# Designing an antibody Fv against ribosomal protein L33

Our target is large subunit ribosomal protein L33, from Pentapetalae.

Here is its sequence: MINVLKMGEKKKAGAMLVRLVSAAGTGFFYVVKKTKRLHSNNIKLEFRKYDPRVNRHVLFTEAKMK

And here is our starting Fv, with heavy (HC) and light (LC) chains each numbered sequentially: VH: QVQLVQSGAEVKKPGASVKVSCKASGYTFTDYILNWVRQATGQGLEWMGWINPENGNTGYAQKFQGRVTMTRNTSISTAYMELSSLRSEDTAVYYCARELKDPSSYALIYWGQGTTVTVSS VL: QSVLTQPPSVSAAPGQKVTISCSGSSSIFEVLDVSWYQQLPGTAPKLLIYDNDDRPSGIPDRFSGSKSGTSATLGITGLQTGDEADYYCGTTDVDNGLKVVFGGGTKLTVL

The predicted pose of the binder on its target:
Amino acid sequence: MINVLKMGEKKKAGAMLVRLVSAAGTGFFYVVKKTKRLHSNNIKLEFRKYDPRVNRHVLFTEAKMK
Amino acid sequence: QVQLVQSGAEVKKPGASVKVSCKASGYTFTDYILNWVRQATGQGLEWMGWINPENGNTGYAQKFQGRVTMTRNTSISTAYMELSSLRSEDTAVYYCARELKDPSSYALIYWGQGTTVTVSS
Amino acid sequence: QSVLTQPPSVSAAPGQKVTISCSGSSSIFEVLDVSWYQQLPGTAPKLLIYDNDDRPSGIPDRFSGSKSGTSATLGITGLQTGDEADYYCGTTDVDNGLKVVFGGGTKLTVL
């Protein structure tokens, strides 16, 4: 019988920083933490957040790495 | 062909205000963010703030909050920076500069010629 | 933290290569893009490099940029006496990208 506690060994994943860039094209961005697990699974972050350059909430998406 | 032409030198006394203009040509004025940057003699560049000419929204460096006002007149493609309660340490060359749009909107690609503001007692 | 550190001066002979460093005080700098500006005596700054390593049209390829970790580097090869200037790095301030931050500047002397 495999012990379920073996899966709990992943309780702390490494984190990395990424930029979330405004869909309004203003150049405004946020820096947020992203788990390395999400990154390795190729999951891109997106959130609706305030862009002060246009004074509205818009979609922010994870920038491509350069 | 993109140009930013600034108003002429100013001499002011402490406590006064100054308003520097920046007239843009060669591009669609409302499509790009403008920044104001100053430089005291022999010193580095100091960012003051940005204005979005499309809507008039601004963001100011904390050091200038409460003393600086950035405005624009879209009909003549002109931005303005007004600094109040002038002190001798405000003596500097004041620049307007336009951001690149994509891939980096905060890199400052086009610069005005600068406006010397001298504050002396 | 919103501090960009540059050496106050560098020097090299005509024809040689020089590098100018720009170090961010915060790990956030790792994900920020760096620009470089040249300021010739008595003139407005001029954009040399944006997005860490891209050159605007008209900037010769002897100017190059790179970034690794919390440090960015401007490289200048084939130095000319006309390259004597102050050089500034710049980025957007940490966290929310709300403000522009400049390094303190590096004076390049060509000897």

Every structure and binding outcome that follows is a computational estimate, and none has been measured.

## The HC loops and the target's C-terminus

Our first candidate swaps HC serine 105 to proline. The serine has no lasting contact with the target. Predicted affinity is higher than at the start, so this becomes the reference, the design to beat. The proline rests against target Gly27, and its ring may also steady the loop.

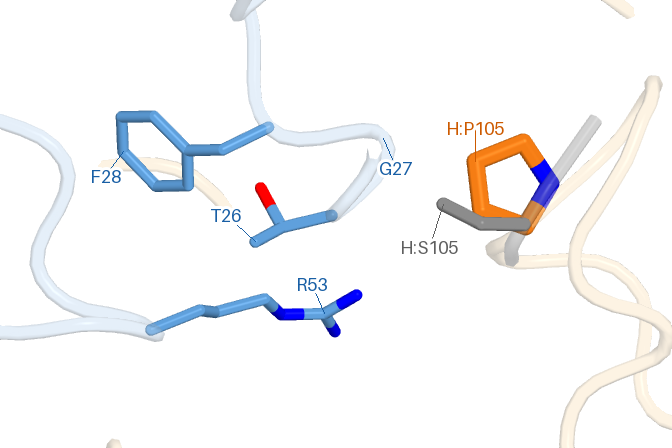
HC serine 105 to proline near target Gly27 and Phe28, with the old side chain gray, the new one orange and target residues blue. The close-ups each come from a single predicted structure, whose polar contacts are dashed; only those that persist from model to model count as bonds in the text.

Next we take LC aspartate 53 to tyrosine. The aspartate forms a salt bridge with the target's terminal Lys66. The prediction is probably a worse binder. Tyrosine finds no stable partner, so losing the charge pair is the likely cost.

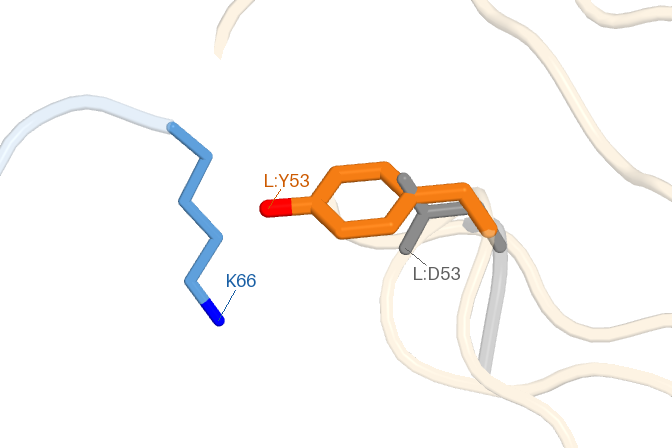
LC aspartate 53 to tyrosine, with target Lys66.

Now consider HC tyrosine 106 to arginine. The tyrosine lies against target Phe29 and Arg53. Against the reference, this swap is predicted to lose heavily. Arginine touches target Gly27 and Arg53 but leaves Phe29, and HC Asn57 loses its hydrogen bond to the Arg53 backbone. The two neighboring positive charges probably repel.

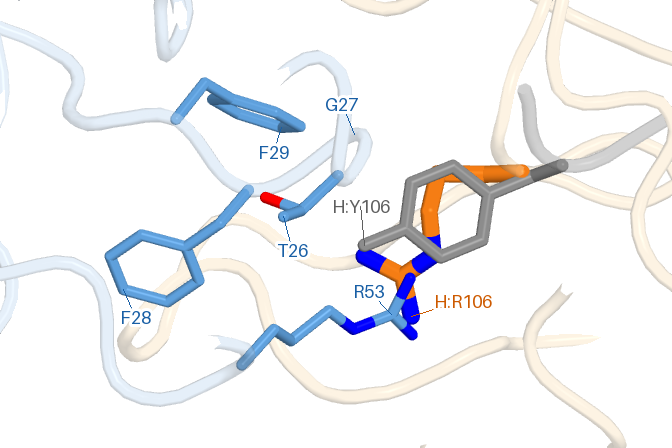
HC tyrosine 106 to arginine, among target Gly27, Phe29 and Arg53.

Here two swaps come together: HC asparagine 55 to aspartate and HC asparagine 57 to tyrosine. Both asparagines hydrogen-bond to the target backbone at Arg53, and the second also at Pro52. Predicted binding drops. The aspartate only grazes target Arg53 and Val54, while the tyrosine meets target Val54 and hydrogen-bonds to target Asn55. These contacts seem a poor trade for the backbone bonds, though we cannot separate the swaps.

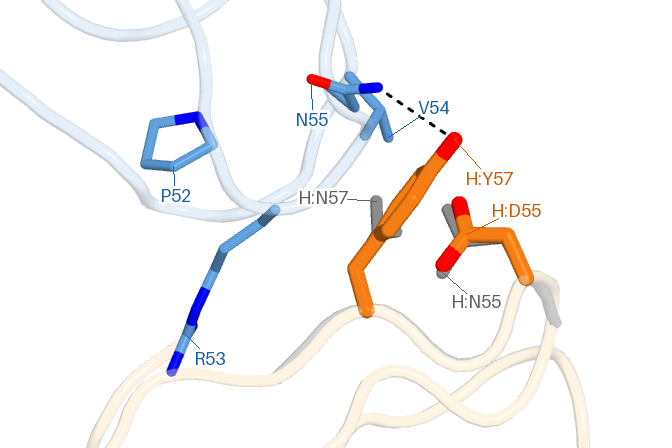
HC asparagine 55 to aspartate and asparagine 57 to tyrosine near target Pro52 through Asn55, with the old binder laid onto the new pose.

## Around the target's Phe29

We move to LC isoleucine 28 to aspartate, together with LC threonine 92 to valine. The isoleucine brushes target Leu17 and Val31, and the threonine sits against target Phe29. Computed affinity is higher, and both swaps enter the reference. Each position keeps the same contacts, so those don't explain the gain. Valine may suit an aromatic neighbor better than polar threonine does, but neither swap can claim the credit.

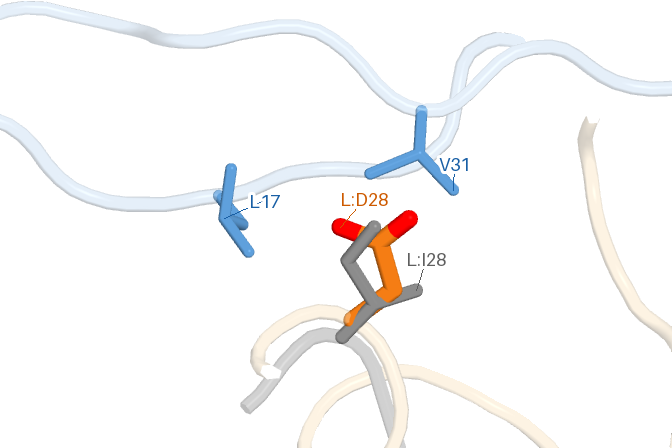
LC isoleucine 28 to aspartate, with target Leu17 and Val31.

What about HC proline 105 to asparagine with LC leucine 98 to glutamate? The proline touches target Gly27, and the leucine touches target Phe28 and Phe29. This is predicted to be a far worse binder. No reliable bound arrangement emerges, so we have no new contacts to read. Making two nonpolar contacts polar is a plausible cause.

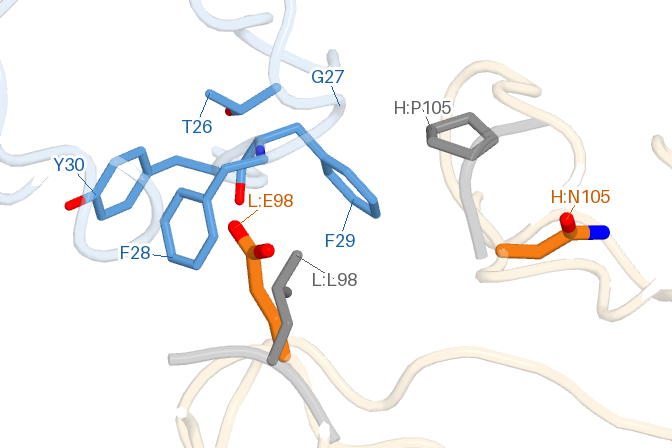
HC proline 105 to asparagine and LC leucine 98 to glutamate, laid onto the earlier design's pose near target Gly27, Phe28 and Phe29.

Then we change that Gly27 contact alone, taking HC proline 105 to glutamate. Against the reference, it is expected to lose by a wide margin. Glutamate still reaches target Gly27, but LC Asp51 loses its packing and salt bridge with target Lys66. Touching Gly27 is apparently not enough, and proline's rigidity or lack of charge may be what counts.

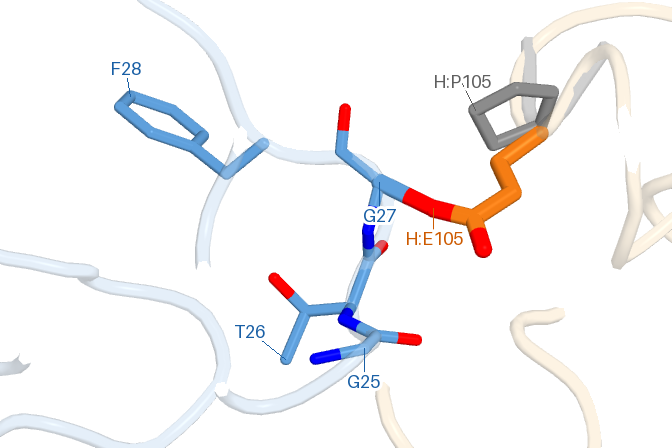
HC proline 105 to glutamate, beside target Gly25 through Phe28.

## Around the target's Arg53

Our next candidate takes HC tryptophan 50 to glutamate. The tryptophan leans on target Arg53. Predicted binding stays about level, and we keep the reference. Glutamate makes a salt bridge with that arginine, while LC Val94 loses contact with target Val31. The new charge pair may roughly repay the lost packing.

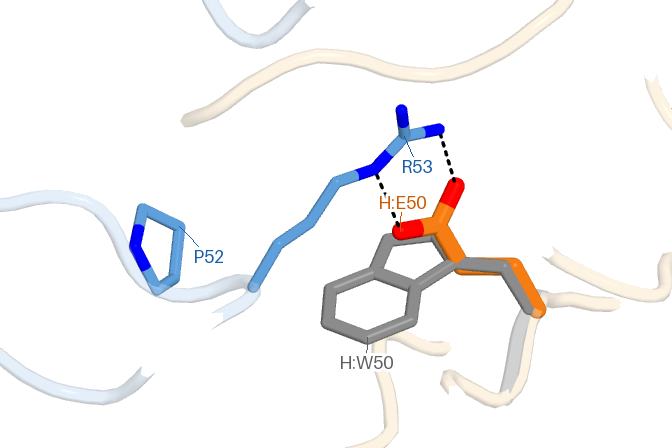
HC tryptophan 50 to glutamate, with target Pro52 and Arg53.

Now we pair HC tyrosine 106 to glutamine with LC glycine 97 to tryptophan. Here the tyrosine contacts target Gly27, Phe29 and Arg53, while the glycine has no consistent partner. Modelled affinity is lower than the reference's. Glutamine only skims Arg53, and tryptophan reaches target Phe28, Tyr50 and Pro52. The added ring may fail to make up for the lost one, though either swap could be costly.

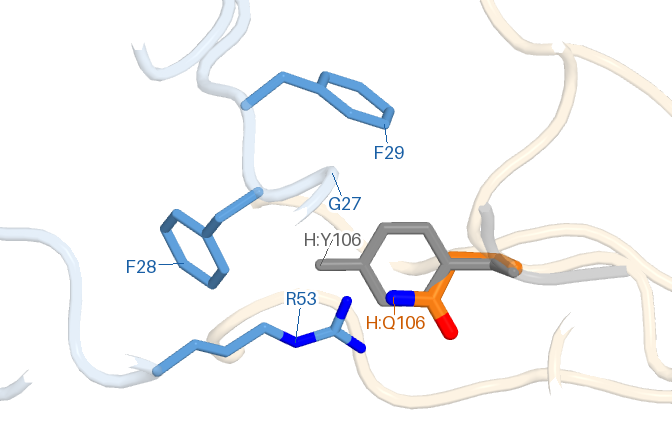
HC tyrosine 106 to glutamine, near target Gly27, Phe29 and Arg53.

Take HC isoleucine 33 to glutamine, along with LC valine 92 to asparagine. The isoleucine presses on target Arg53, and the valine on target Phe29. The prediction is probably a much worse binder. The complex is too uncertain to interpret, though both swaps put polar amides where nonpolar surfaces may be needed.

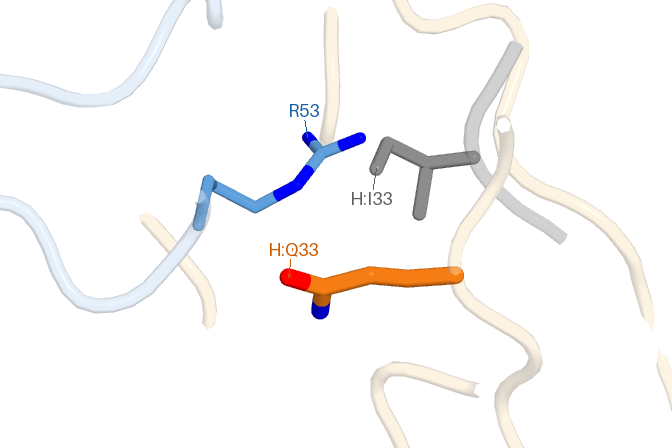
HC isoleucine 33 to glutamine, with target Arg53.

Suppose we only swap HC isoleucine 33 to leucine, at that same contact with target Arg53. Against the reference, it loses badly on predicted binding. Again the binder cannot be placed with confidence. Since leucine is also nonpolar, the position may depend on isoleucine's particular shape, branched close to the backbone.

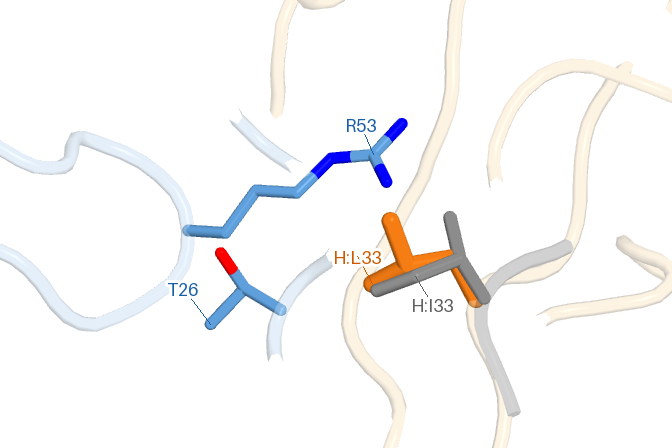
HC isoleucine 33 to leucine, laid onto the earlier design's pose near target Thr26 and Arg53.

## The target's Leu17, Arg19 and Lys66

This candidate combines LC aspartate 33 to arginine with LC aspartate 53 to serine. The aspartates form salt bridges with target Arg19 and Lys66, respectively. Computed binding drops. The new arginine touches Lys66 but brings its positive charge near Arg19, and the serine hardly reaches Lys66. Both bridges are gone, which suggests that this basic patch prefers acidic partners.

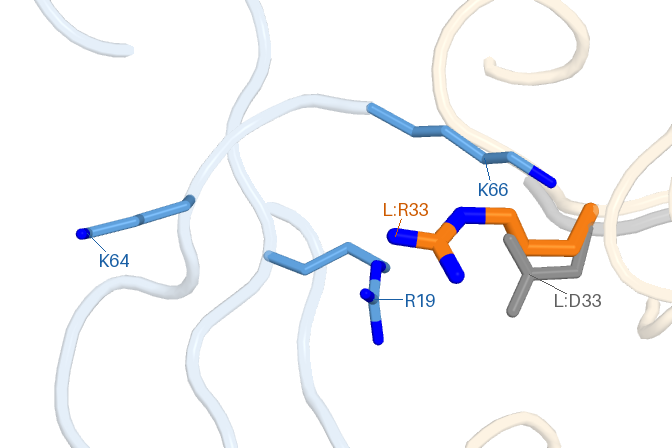
LC aspartate 33 to arginine, among target Arg19, Lys64 and Lys66.

Nearby, we try LC valine 31 to aspartate. The valine nestles against target Leu17, Val31 and Met65. Predicted affinity is far lower than the reference's. Aspartate keeps Leu17 and Met65 but loses target Val31. A charge probably pays dearly for shedding water among these hydrophobic side chains.

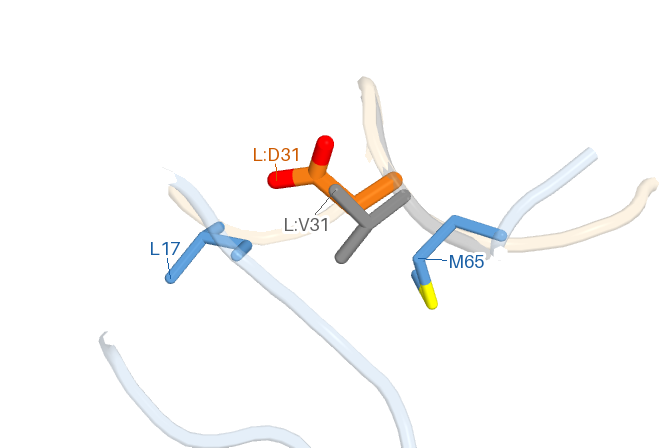
LC valine 31 to aspartate near target Leu17 and Met65, with the old binder laid onto the new pose.

## The third LC loop at the target's Phe28 and Phe29

Now comes LC leucine 98 to asparagine. The leucine lies against target Phe28 and Phe29. The prediction is probably a better binder, and it becomes our reference. Asparagine keeps both contacts and adds a hydrogen bond to the Phe29 backbone, while LC Asp28 settles against target Val31. Gaining that bond without giving up the rings likely explains the improvement.

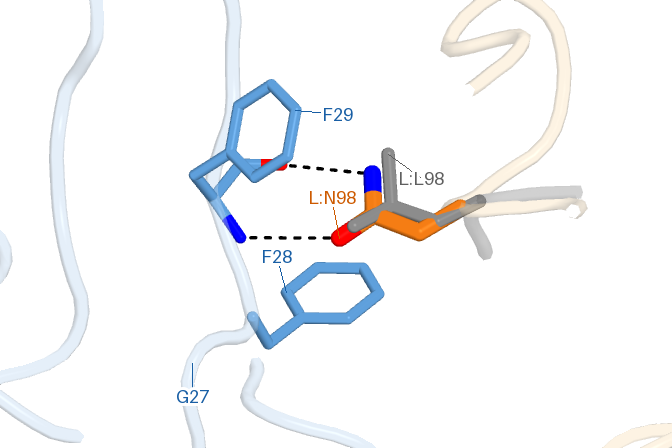
LC leucine 98 to asparagine, with target Gly27, Phe28 and Phe29.

From there we take LC asparagine 98 to tyrosine, replacing the residue that holds both rings and the backbone. Against the new reference, it is predicted to lose. Tyrosine touches both target phenylalanines, but the hydrogen bond goes, as does the contact between LC Asp28 and target Val31. A larger side chain seems to be no substitute.

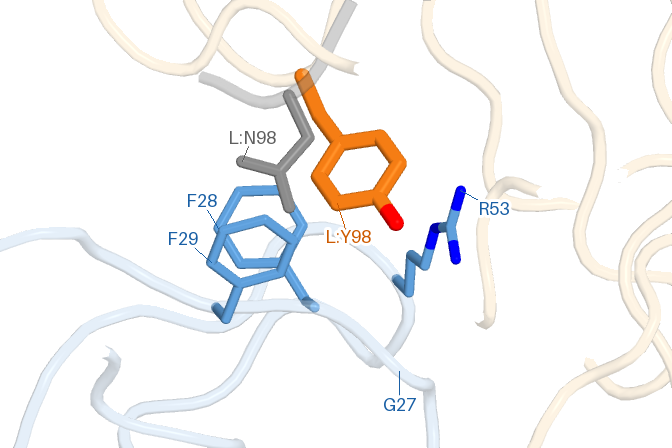
LC asparagine 98 to tyrosine, near target Phe28, Phe29 and Arg53.

Starting from the same contacts, we swap LC asparagine 98 to isoleucine. Predicted binding drops sharply. Isoleucine meets both rings without the backbone bond, and target Lys66 loses its packing with LC Asp51 and its salt bridge with LC Asp54. Those distant losses may add to the penalty.

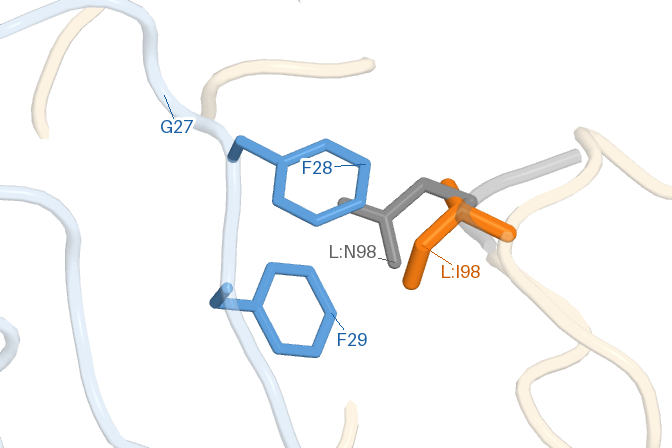
LC asparagine 98 to isoleucine, beside target Gly27, Phe28 and Phe29.

And LC asparagine 98 to proline, at the same spot beside the two rings? Computed affinity is lower than the reference's. Proline retains only target Phe28. It cannot donate a hydrogen bond, and losing hold of Phe29 is the likely cost.

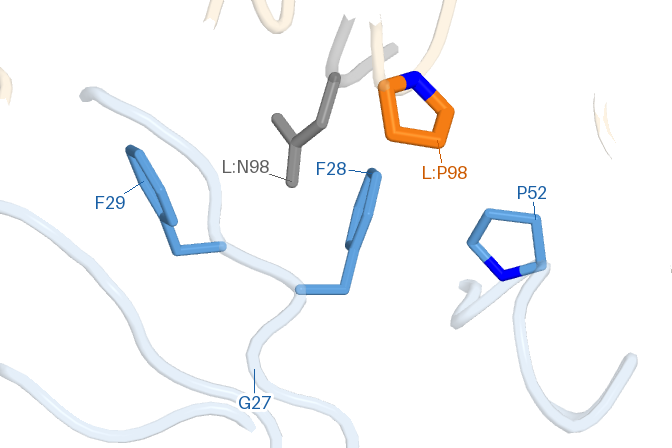
LC asparagine 98 to proline, with target Phe28, Phe29 and Pro52.

We also combine LC aspartate 28 to isoleucine with LC asparagine 98 to isoleucine. The aspartate touches target Val31, and the asparagine holds target Phe28 and Phe29. This is expected to be a far worse binder. LC Ile28 keeps the Val31 contact, while LC Ile98 reaches only Phe28. The swap at 98 does very poorly alone, so we learn little about position 28.

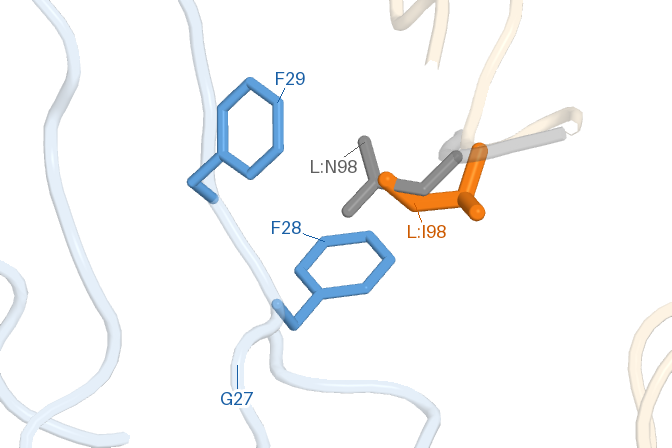
LC asparagine 98 to isoleucine, near target Gly27, Phe28 and Phe29.

## The whole interface

Our best design carries HC serine 105 to proline, LC isoleucine 28 to aspartate, LC threonine 92 to valine and LC leucine 98 to asparagine. It is predicted to bind far better than the start, and its interface is modelled with confidence.

Here is its sequence: VH: QVQLVQSGAEVKKPGASVKVSCKASGYTFTDYILNWVRQATGQGLEWMGWINPENGNTGYAQKFQGRVTMTRNTSISTAYMELSSLRSEDTAVYYCARELKDPSPYALIYWGQGTTVTVSS VL: QSVLTQPPSVSAAPGQKVTISCSGSSSDFEVLDVSWYQQLPGTAPKLLIYDNDDRPSGIPDRFSGSKSGTSATLGITGLQTGDEADYYCGTVDVDNGNKVVFGGGTKLTVL

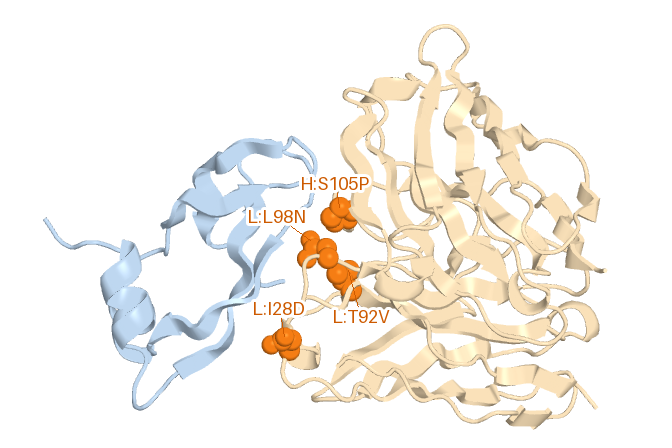
The whole final complex, with the target pale blue, the binder pale orange and the side chains that differ from the start as orange spheres.

So what does this target want? Around its Arg53, the predictions favor packing from HC Ile33 and Tyr106, and backbone hydrogen bonds from HC Asn55 and Asn57. HC Asn52 adds a hydrogen bond and HC Glu99 a salt bridge, though neither is varied here. HC position 50 does about as well with glutamate as with tryptophan.

Along the target's Gly27, Phe28 and Phe29, they favor proline at HC 105 and, at LC 98, an asparagine that both packs and bonds to the backbone. LC Val92 at target Phe29 and LC Asp28 at target Val31 are supported only as a pair. The hydrophobic patch around target Leu17 suits nonpolar LC Val31, while target Arg19 and Lys66 suit the LC aspartates at 33, 51, 53 and 54.

The predictions argue against placing positive charge beside target Arg19 or Arg53, putting a charge at LC 31, or trading backbone hydrogen bonds for bulk. They also call for care with conservative swaps, since at HC 33 even leucine in place of isoleucine carries a large predicted cost.